Client: How does a nanobody grip a site that mixes nonpolar side chains with charges and exposed backbone? The target is a Rhodobacterales cyclopentanol dehydrogenase: MSARTRRGTMKEGEMKLAGKVVLVTGGGRGIGAAIVRRFAAEGATVAIADIDTRPAEALAADLAGSATGAVFAVSLDVTRSDNWERVIADIAAAHGGVDVLINNAGIYENLPLEEVSDDAWDRMMEVNAKGPFLGARAVMPVMRKRGGGAIVNVSSMAGITGSRASHYSSSKGAVRLLTKSVALLGAPLIRCNSVHPGMVETEMAKAAVAAPGAREQRVAAIPLGRFADPSEIASVVVFLASDEASFITGAEIPVDGGGALA

The starting nanobody is: QVQLQESGGGVVGPGGSLRLACAFSGRNFGKYVVAWFRQTPGEERDFVAAINPRGDRTSYGDFVEGRFTITRDNAKNTVNLQMNFLKPEDTADYYCAALRPRGLYDDEEYWGQGTQVTVSS

Here is the predicted structure of the unmutated complex.
Amino acid sequence: MSARTRRGTMKEGEMKLAGKVVLVTGGGRGIGAAIVRRFAAEGATVAIADIDTRPAEALAADLAGSATGAVFAVSLDVTRSDNWERVIADIAAAHGGVDVLINNAGIYENLPLEEVSDDAWDRMMEVNAKGPFLGARAVMPVMRKRGGGAIVNVSSMAGITGSRASHYSSSKGAVRLLTKSVALLGAPLIRCNSVHPGMVETEMAKAAVAAPGAREQRVAAIPLGRFADPSEIASVVVFLASDEASFITGAEIPVDGGGALA
Amino acid sequence: QVQLQESGGGVVGPGGSLRLACAFSGRNFGKYVVAWFRQTPGEERDFVAAINPRGDRTSYGDFVEGRFTITRDNAKNTVNLQMNFLKPEDTADYYCAALRPRGLYDDEEYWGQGTQVTVSS
């Protein structure tokens, strides 16, 4: 892929991911969509995986006029190993492999401990924890054949500090430790790191702080004085996936505006 | 267990001043964001002011217009709201609330019982 297909002159950093094939799960909305937009802006071919492809297709269409690499939707239920095998094989056949996997797909639920059913617990663990495991297992052989790769797992500060959402925080804690195992097993060819967002401006955040004063109260605890924009999470994800992070593996990176320190 | 008790409410004429206090009992006061809210009967609560755990950052509702100052004393486990240039519109029940943030939407809030402020015209 030629740099001459890019829009205008690059003033800050060159396209960091030109020629790379990136798979982003949960990429149709929220943080996932911001990640997709940022990888596309860096010259990558981006597969937007989601169980519901409609938002992913809309995003791909929105990016078609500006992206230098292909951007396309794929159907993927992250809890199913046969889905992972099909998606990885299809991407490898069409685009030569997978260089970057972003495990961003996840669900959130906040219930009192006594109200978390066995099914709710199992569902949370399947999507948020098993999904990234299945993804890593499916992608690592393909990455090795291409000479390397990077995996970034989107966890949460809840996976570090805990939260009142017991099954959610447990699932995100599992992701934190899975990251370290995959880093060890992937070395020297494959790096694996996790990012841990704090409060981010998403539709979920808007709902959670809709009550008068709720935003101001939560912002008061954040040293940087605001919620993150989803693009600020995406910037860290892209950096960790790029060759600029070549000596970073097994790391857990808070992106919380200093919230946990307050 | 965290408990909050407001004091300092009362009746004052327009343009007058009151100083509300919020006494915090429990562990780890220095880890809590403390905020003041107000409510008139039949209306939603309005945000008045908030102060971060260290006390070096504050925020205020738009209607405050520089008239109120929130401060905290972590040695005494108290938060104060100095209210100057009071208007009849400031008449309400005033509540303090404490939040120990972990940067999560599910962080629990603790509330005091409230103190009444009346600004008679």
């Amino acid at each position: 892929m030629s740099a001459r297909t890019r829009r205008g002159t690059m003033k800050e950093g060159e396209m960091k991911l030109a020629g790379k094939v990136v798979l982003v799960t949960g990429g149709g909305r929220g943080i996932g969509a911001a990640i997709v937009r940022r990888f596309a802006a860096e010259g990558a071919t981006v597969a937007i995986a989601d169980i519901d492809t409609r938002p992913a297709e809309a995003l791909a269409a929105d990016l078609a006029g500006s992206a230098t690499g292909a951007v396309f939707a794929v159907s993927l239920d992250v809890t199913r190993s046969d889905n992972w095998e099909r998606v990885i094989a299809d991407i490898a056949a069409a685009h030569g492999g997978v260089d970057v996997l972003i495990n961003n797909a996840g669900i959130y639920e906040n219930l009192p401990l006594e109200e978390v059913s066995d099914d709710a617990w199992d569902r949370m663990m399947e999507v948020n924890a098993k999904g990234p495991f299945l993804g890593a297992r499916a992608v690592m052989p393909v990455m090795r054949k291409r000479g390397g790769g990077a995996i970034v797992n989107v966890s949460s500060m809840a996976g570090i500090t805990g939260s009142r959402a017991s099954h959610y925080s447990s699932s995100k804690g599992a992701v934190r430790l899975l990251t370290k195992s995959v880093a060890l097993l992937g070395a020297p060819l494959i790096r694996c790191n996790s990012v841990h967002p704090g409060m981010v401006e998403t539709e979920m955040a808007k709902a959670a702080v809709a009550a008068p004063g709720a935003r101001e109260q939560r912002v008061a605890a954040i040293p940087l004085g605001r919620f993150a924009d989803p693009s600020e999470i995406a910037s860290v994800v892209v950096f960790l996936a790029s060759d600029e992070a070549s000596f970073i593996t097994g790391a857990e990176i808070p992106v919380d505006g200093g919230g946990a320190l307050a | 267990q965290v408990q909050l008790q407001e004091s300092g409410g009362g009746v004052v004429g327009p343009g007058g001043s009151l100083r509300l206090a919020c006494a915090f009992s429990g562990r780890n006061f220095g880890k809590y964001v403390v905020a003041w809210f107000r409510q008139t009967p039949g209306e939603e609560r309005d945000f008045v002011a908030a102060i971060n755990p260290r006390g070096d950052r504050t925020s205020y509702g738009d209607f405050v217009e520089g008239r109120f100052t929130i401060t905290r004393d972590n040695a005494k486990n108290t938060v104060n709201l100095q209210m100057n240039f009071l208007k009849p519109e400031d008449t309400a029940d005033y509540y303090c609330a404490a939040l120990r943030p972990r940067g999560l939407y599910d962080d629990e809030e603790y509330w005091g019982q409230g103190t009444q402020v009346t600004v008679s015209s």

Consultant: It has to cover the nonpolar patches while giving partners to any polar groups it buries. All structures and binding outcomes here are computed, not measured. Numbering runs sequentially along each chain, without an antibody scheme.

Client: Do the binder substitutions S59->I and Y105->W do anything to binding?

Consultant: Yes, they greatly strengthen predicted binding. In CDR2, S59 only grazes target E216, whereas isoleucine lies against E216, V219 and A220. In CDR3, tryptophan gives up tyrosine's hydrogen bond to the target's V200 backbone but keeps M199, A205 and A208 and adds V209, R218 and F227 as packing partners. Broader nonpolar coverage probably helps, though the credit is shared. This design becomes the parent.

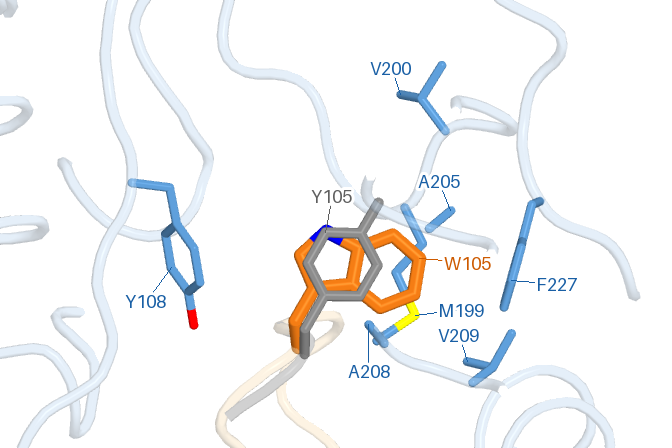
Y105->W near target M199, A205, V209 and F227, with the old side chain gray, the new one orange and target residues blue. Throughout, dashed lines are the polar contacts of just the one model drawn; the text follows the consensus of the predictions, so the two can differ.

Client: Does the design with I59->R and L104->N outperform the parent?

Consultant: No, it is predicted to underperform. Arginine trades isoleucine's packing for a hydrogen bond to the target's P223 backbone. Asparagine, in CDR3, keeps leucine's contacts with target A158 and S163 and adds backbone bonds to A158 and G162. These may not repay the lost packing, which extends to binder V33, A35 and F47.

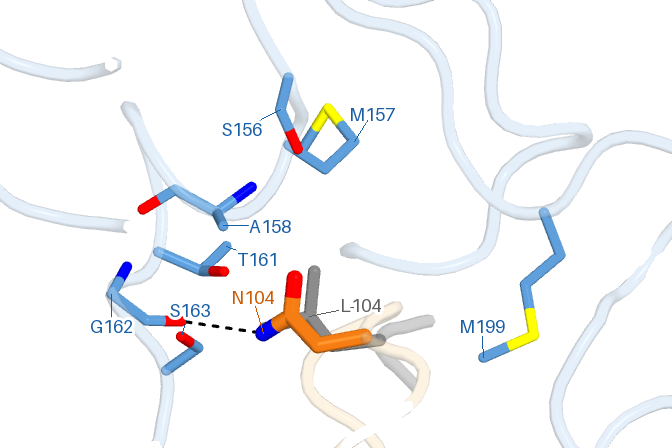
L104->N beside target A158, G162 and S163.

Client: Say what R57->M with E109->L does to the interaction.

Consultant: It loosens the modelled interaction sharply. Binder R57 donates hydrogen bonds to the backbone of target V219, A220 and I222; methionine merely rests against A220 and G225. Leucine still touches target Q217 but cannot keep E109's hydrogen bond. Both substitutions remove polar partners, a likely cause.

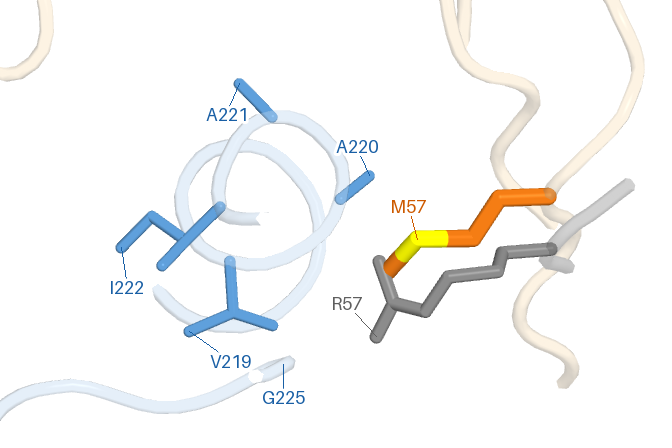
R57->M beside target V219, A220, I222 and G225.

Client: Does I59->K with L99->Y improve binding over the parent?

Consultant: No, predicted binding declines steeply. Lysine hardly reaches the target, vacating isoleucine's patch. Tyrosine, in CDR3, extends leucine's contact with target Q217 to R218, but binder V33 and A35 leave Q217, and W105 loses its backbone bond to R218. Either substitution could be responsible.

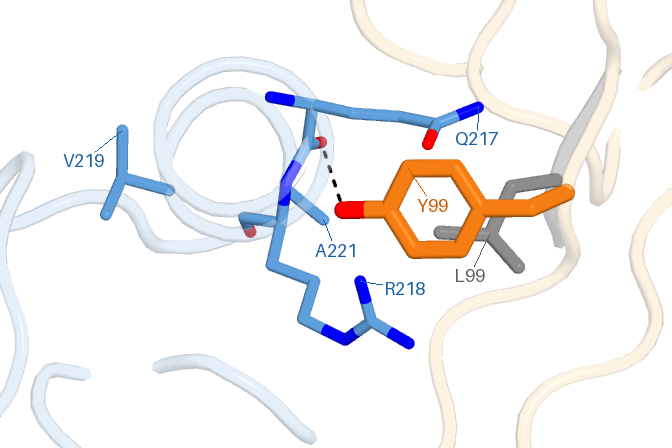
L99->Y beside target Q217 and R218.

Client: Is D107->R with E109->T expected to increase affinity?

Consultant: No, a large decrease is expected, and no reliable pose emerges. In the parent, D107 brushes target R218 and E109 bonds to Q217. Removing two acids and adding a positive charge near target R164 and R218 plausibly causes repulsion.

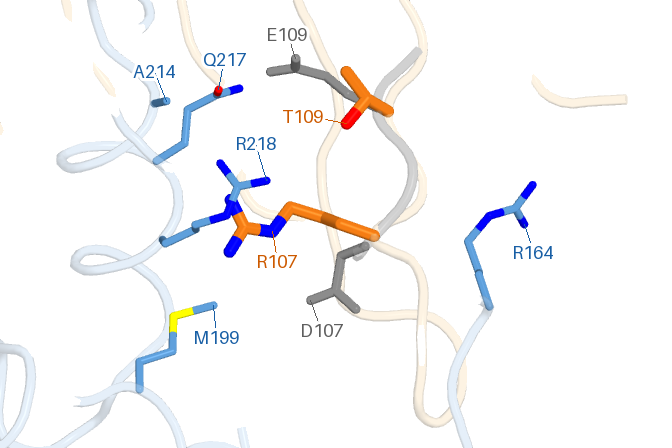
D107->R and E109->T laid onto the parent's pose, near target R164, Q217 and R218.

Client: Do V33->F and I59->E affect binding?

Consultant: Yes, they weaken it greatly in the prediction, leaving the placement uncertain. V33, in CDR1, sits against target Q217, A220 and A221, where a ring may not fit. Glutamate would replace isoleucine's nonpolar contact with a like charge beside target E216.

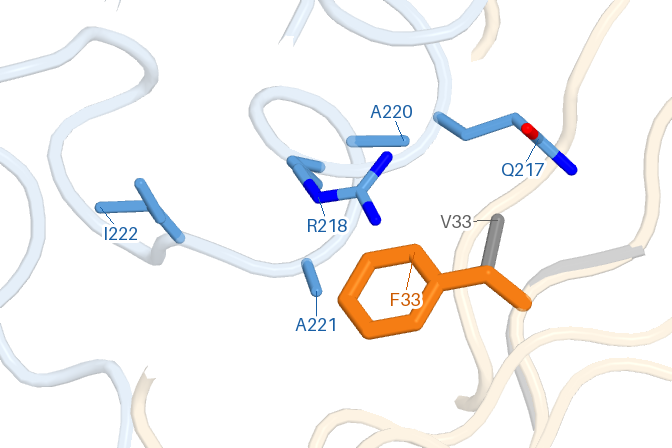
V33->F laid onto the parent's pose, near target Q217, A220 and A221.

Client: Does L99->Y with D107->S outperform the parent?

Consultant: Yes, it is predicted to outperform. Tyrosine again adds target R218 to Q217, displacing V33 and A35 from the latter. Where aspartate grazed R218, serine bonds through its backbone to target R164. Binder L104 also shifts from target A158 to Y108 and Y168. Tyrosine is evidently tolerated, which points to lysine in the earlier decline. Both substitutions enter the parent.

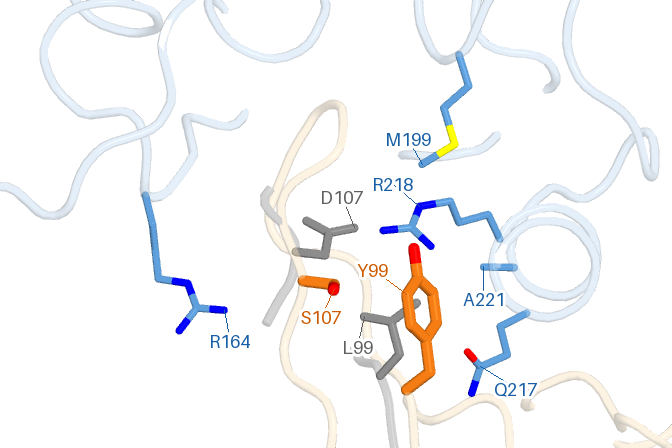
L99->Y and D107->S near target R164, Q217 and R218.

Client: What does N52->H with D106->R do to the interaction?

Consultant: It loosens the predicted interaction greatly, with no dependable pose. N52, in CDR2, only skims target A220, but D106 forms a salt bridge with target R164 and bonds to its backbone. Setting arginine against arginine is the likelier problem.

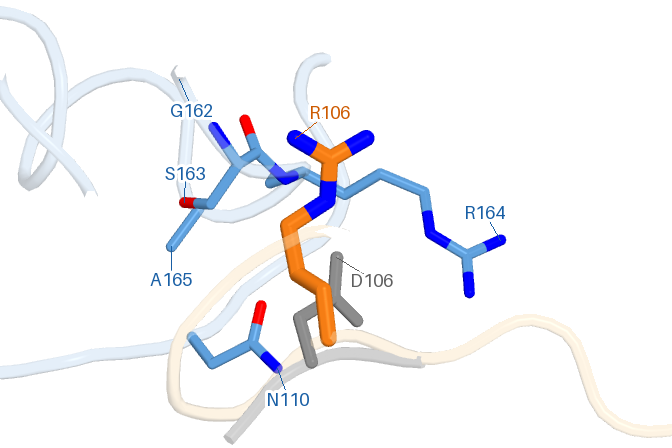
D106->R laid onto the parent's pose, near target N110, S163 and R164.

Client: Does binding improve with N52->R and R102->I?

Consultant: No, computed binding falls a long way. Both positions go from glancing contact to packing: R52 against target A220 and P223, I102 against S163 and R164. Yet binder R57 loses its bonds to the A220 and I222 backbone, and D106 its bond to the R164 backbone. New contacts seem to cost more valuable ones.

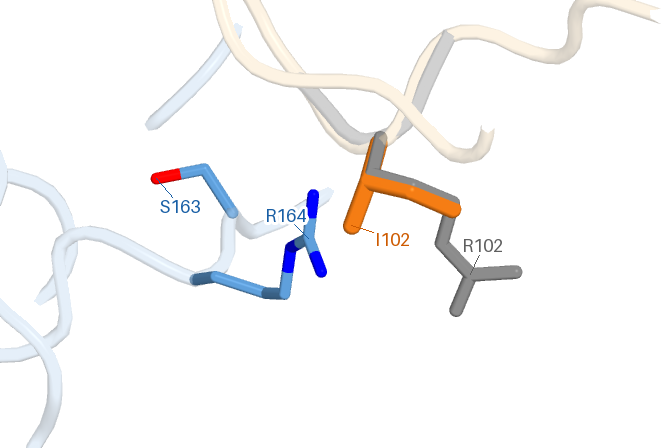
R102->I beside target S163 and R164.

Client: Should L104->F with W105->I raise affinity?

Consultant: No, a large drop is expected. Phenylalanine keeps target Y108 but exchanges Y168 for G198. Isoleucine retains only M199 of tryptophan's partners, leaving A205, R218 and F227, so it is probably too small. Binder D106 also loses its salt bridge, despite gaining hydrogen bonds.

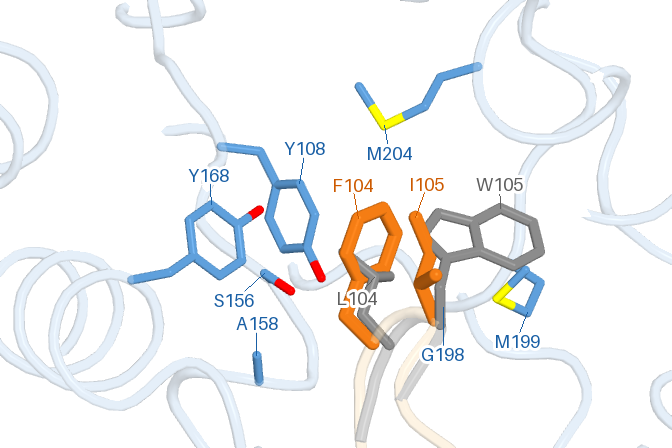
W105->I and L104->F near target Y108, G198 and M199.

Client: Do L104->M and D106->V change binding?

Consultant: Yes, predicted binding is much weaker, and no convincing complex forms. Methionine is a modest change for the leucine against target Y108 and Y168. Valine, however, can offer R164 neither aspartate's charge nor its side-chain hydrogen bond, making it the stronger suspect.

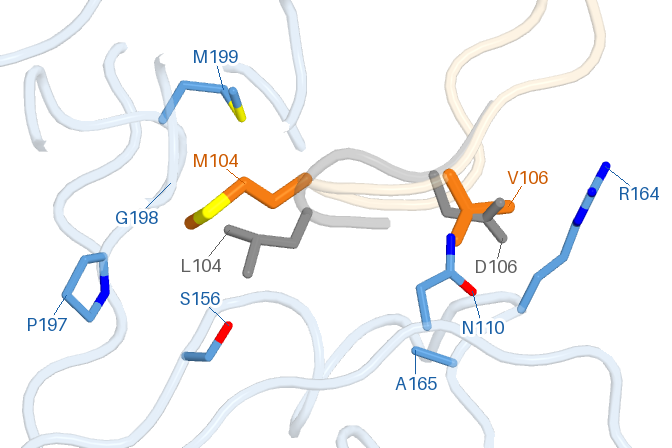
L104->M and D106->V laid onto the parent's pose, near target S156, R164 and M199.

Client: Does G103->R with S107->V outperform the parent?

Consultant: No, it is predicted to do far worse, without a trustworthy pose. G103 lies just by target G162 and S163, where arginine may crowd the loop. Branched valine might disturb the backbone bond from position 107 to target R164. Both explanations are tentative.

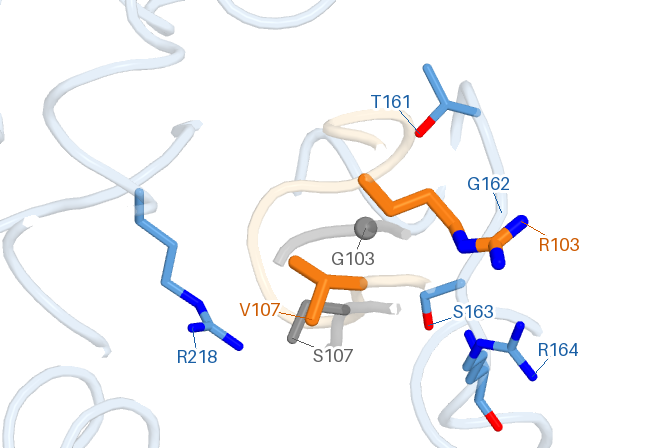
G103->R and S107->V laid onto the parent's pose, near target G162, S163 and R164.

Client: Say what P101->I with L104->D does to the interaction.

Consultant: It tightens the modelled interaction. Isoleucine keeps proline's contact with target A221 and adds M199 and G259. Aspartate replaces leucine's packing on Y108 and Y168 with hydrogen bonds to target S156 and Y168, whose hydroxyls suit a carboxylate. Binder G103 gains a backbone bond to T161, while W105 loses its own to R218. Neither substitution is isolated, and both carry forward.

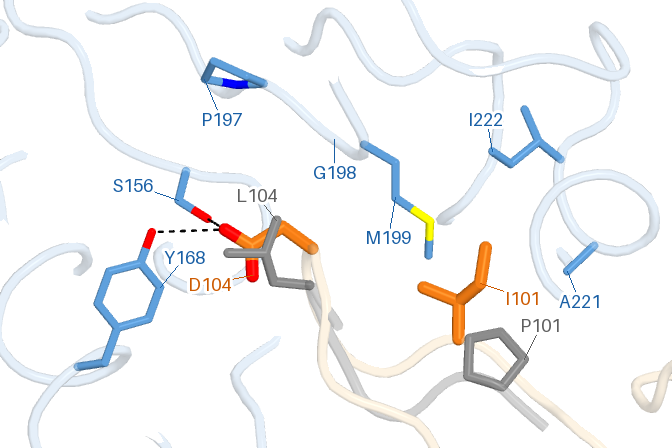
L104->D and P101->I near target S156, Y168, M199 and A221.

Client: Do K31->R and S107->D improve binding?

Consultant: No, predicted binding declines. Either CDR1 side chain only brushes target A262. Aspartate keeps the backbone bond to R164 and adds a salt bridge with R218, so these contacts don't explain the decline.

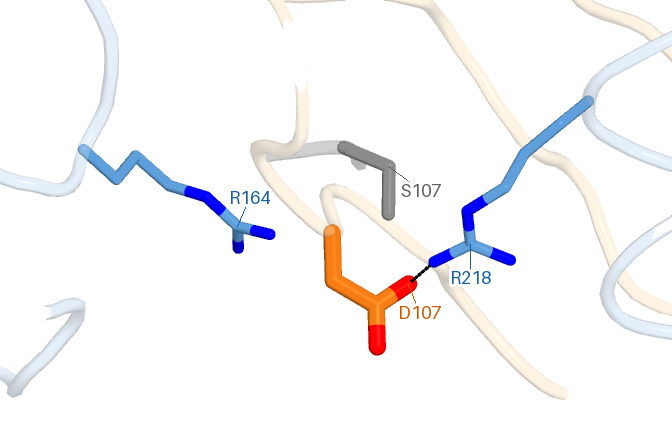
S107->D beside target R164 and R218.

Client: Which design is best overall, and what does this target want?

Consultant: The best carries S59->I, L99->Y, P101->I, L104->D, Y105->W and D107->S. It has a confidently modelled interface and far better predicted binding than the start: QVQLQESGGGVVGPGGSLRLACAFSGRNFGKYVVAWFRQTPGEERDFVAAINPRGDRTIYGDFVEGRFTITRDNAKNTVNLQMNFLKPEDTADYYCAAYRIRGDWDSEEYWGQGTQVTVSS

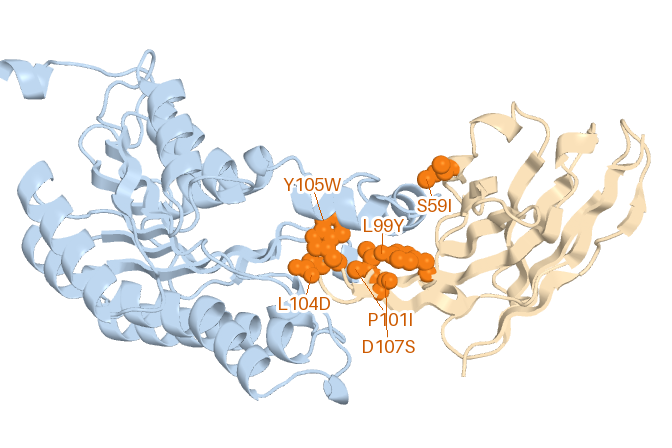
The whole final complex, with the target pale blue, the binder pale orange and side chains that differ from the start as orange spheres.

Consultant: The predictions favor a large aromatic at binder 105 against target M199, A205 and F227, isoleucines at 59 and 101, and tyrosine at 99 over Q217 and R218. Framework F37 and F47 complete the packing around target G213. The favored polar anchors are binder R57 for the A220 and I222 backbone, D104 for S156 and Y168, and D106 for R164, with serine at 107.

They disfavor charge at 59, bulk at 33, 52 or 103, a smaller side chain at 105, and loss of R57 or D106. Since substitutions come in pairs, each preference is an inference. Avoid adding contacts at the expense of those anchors.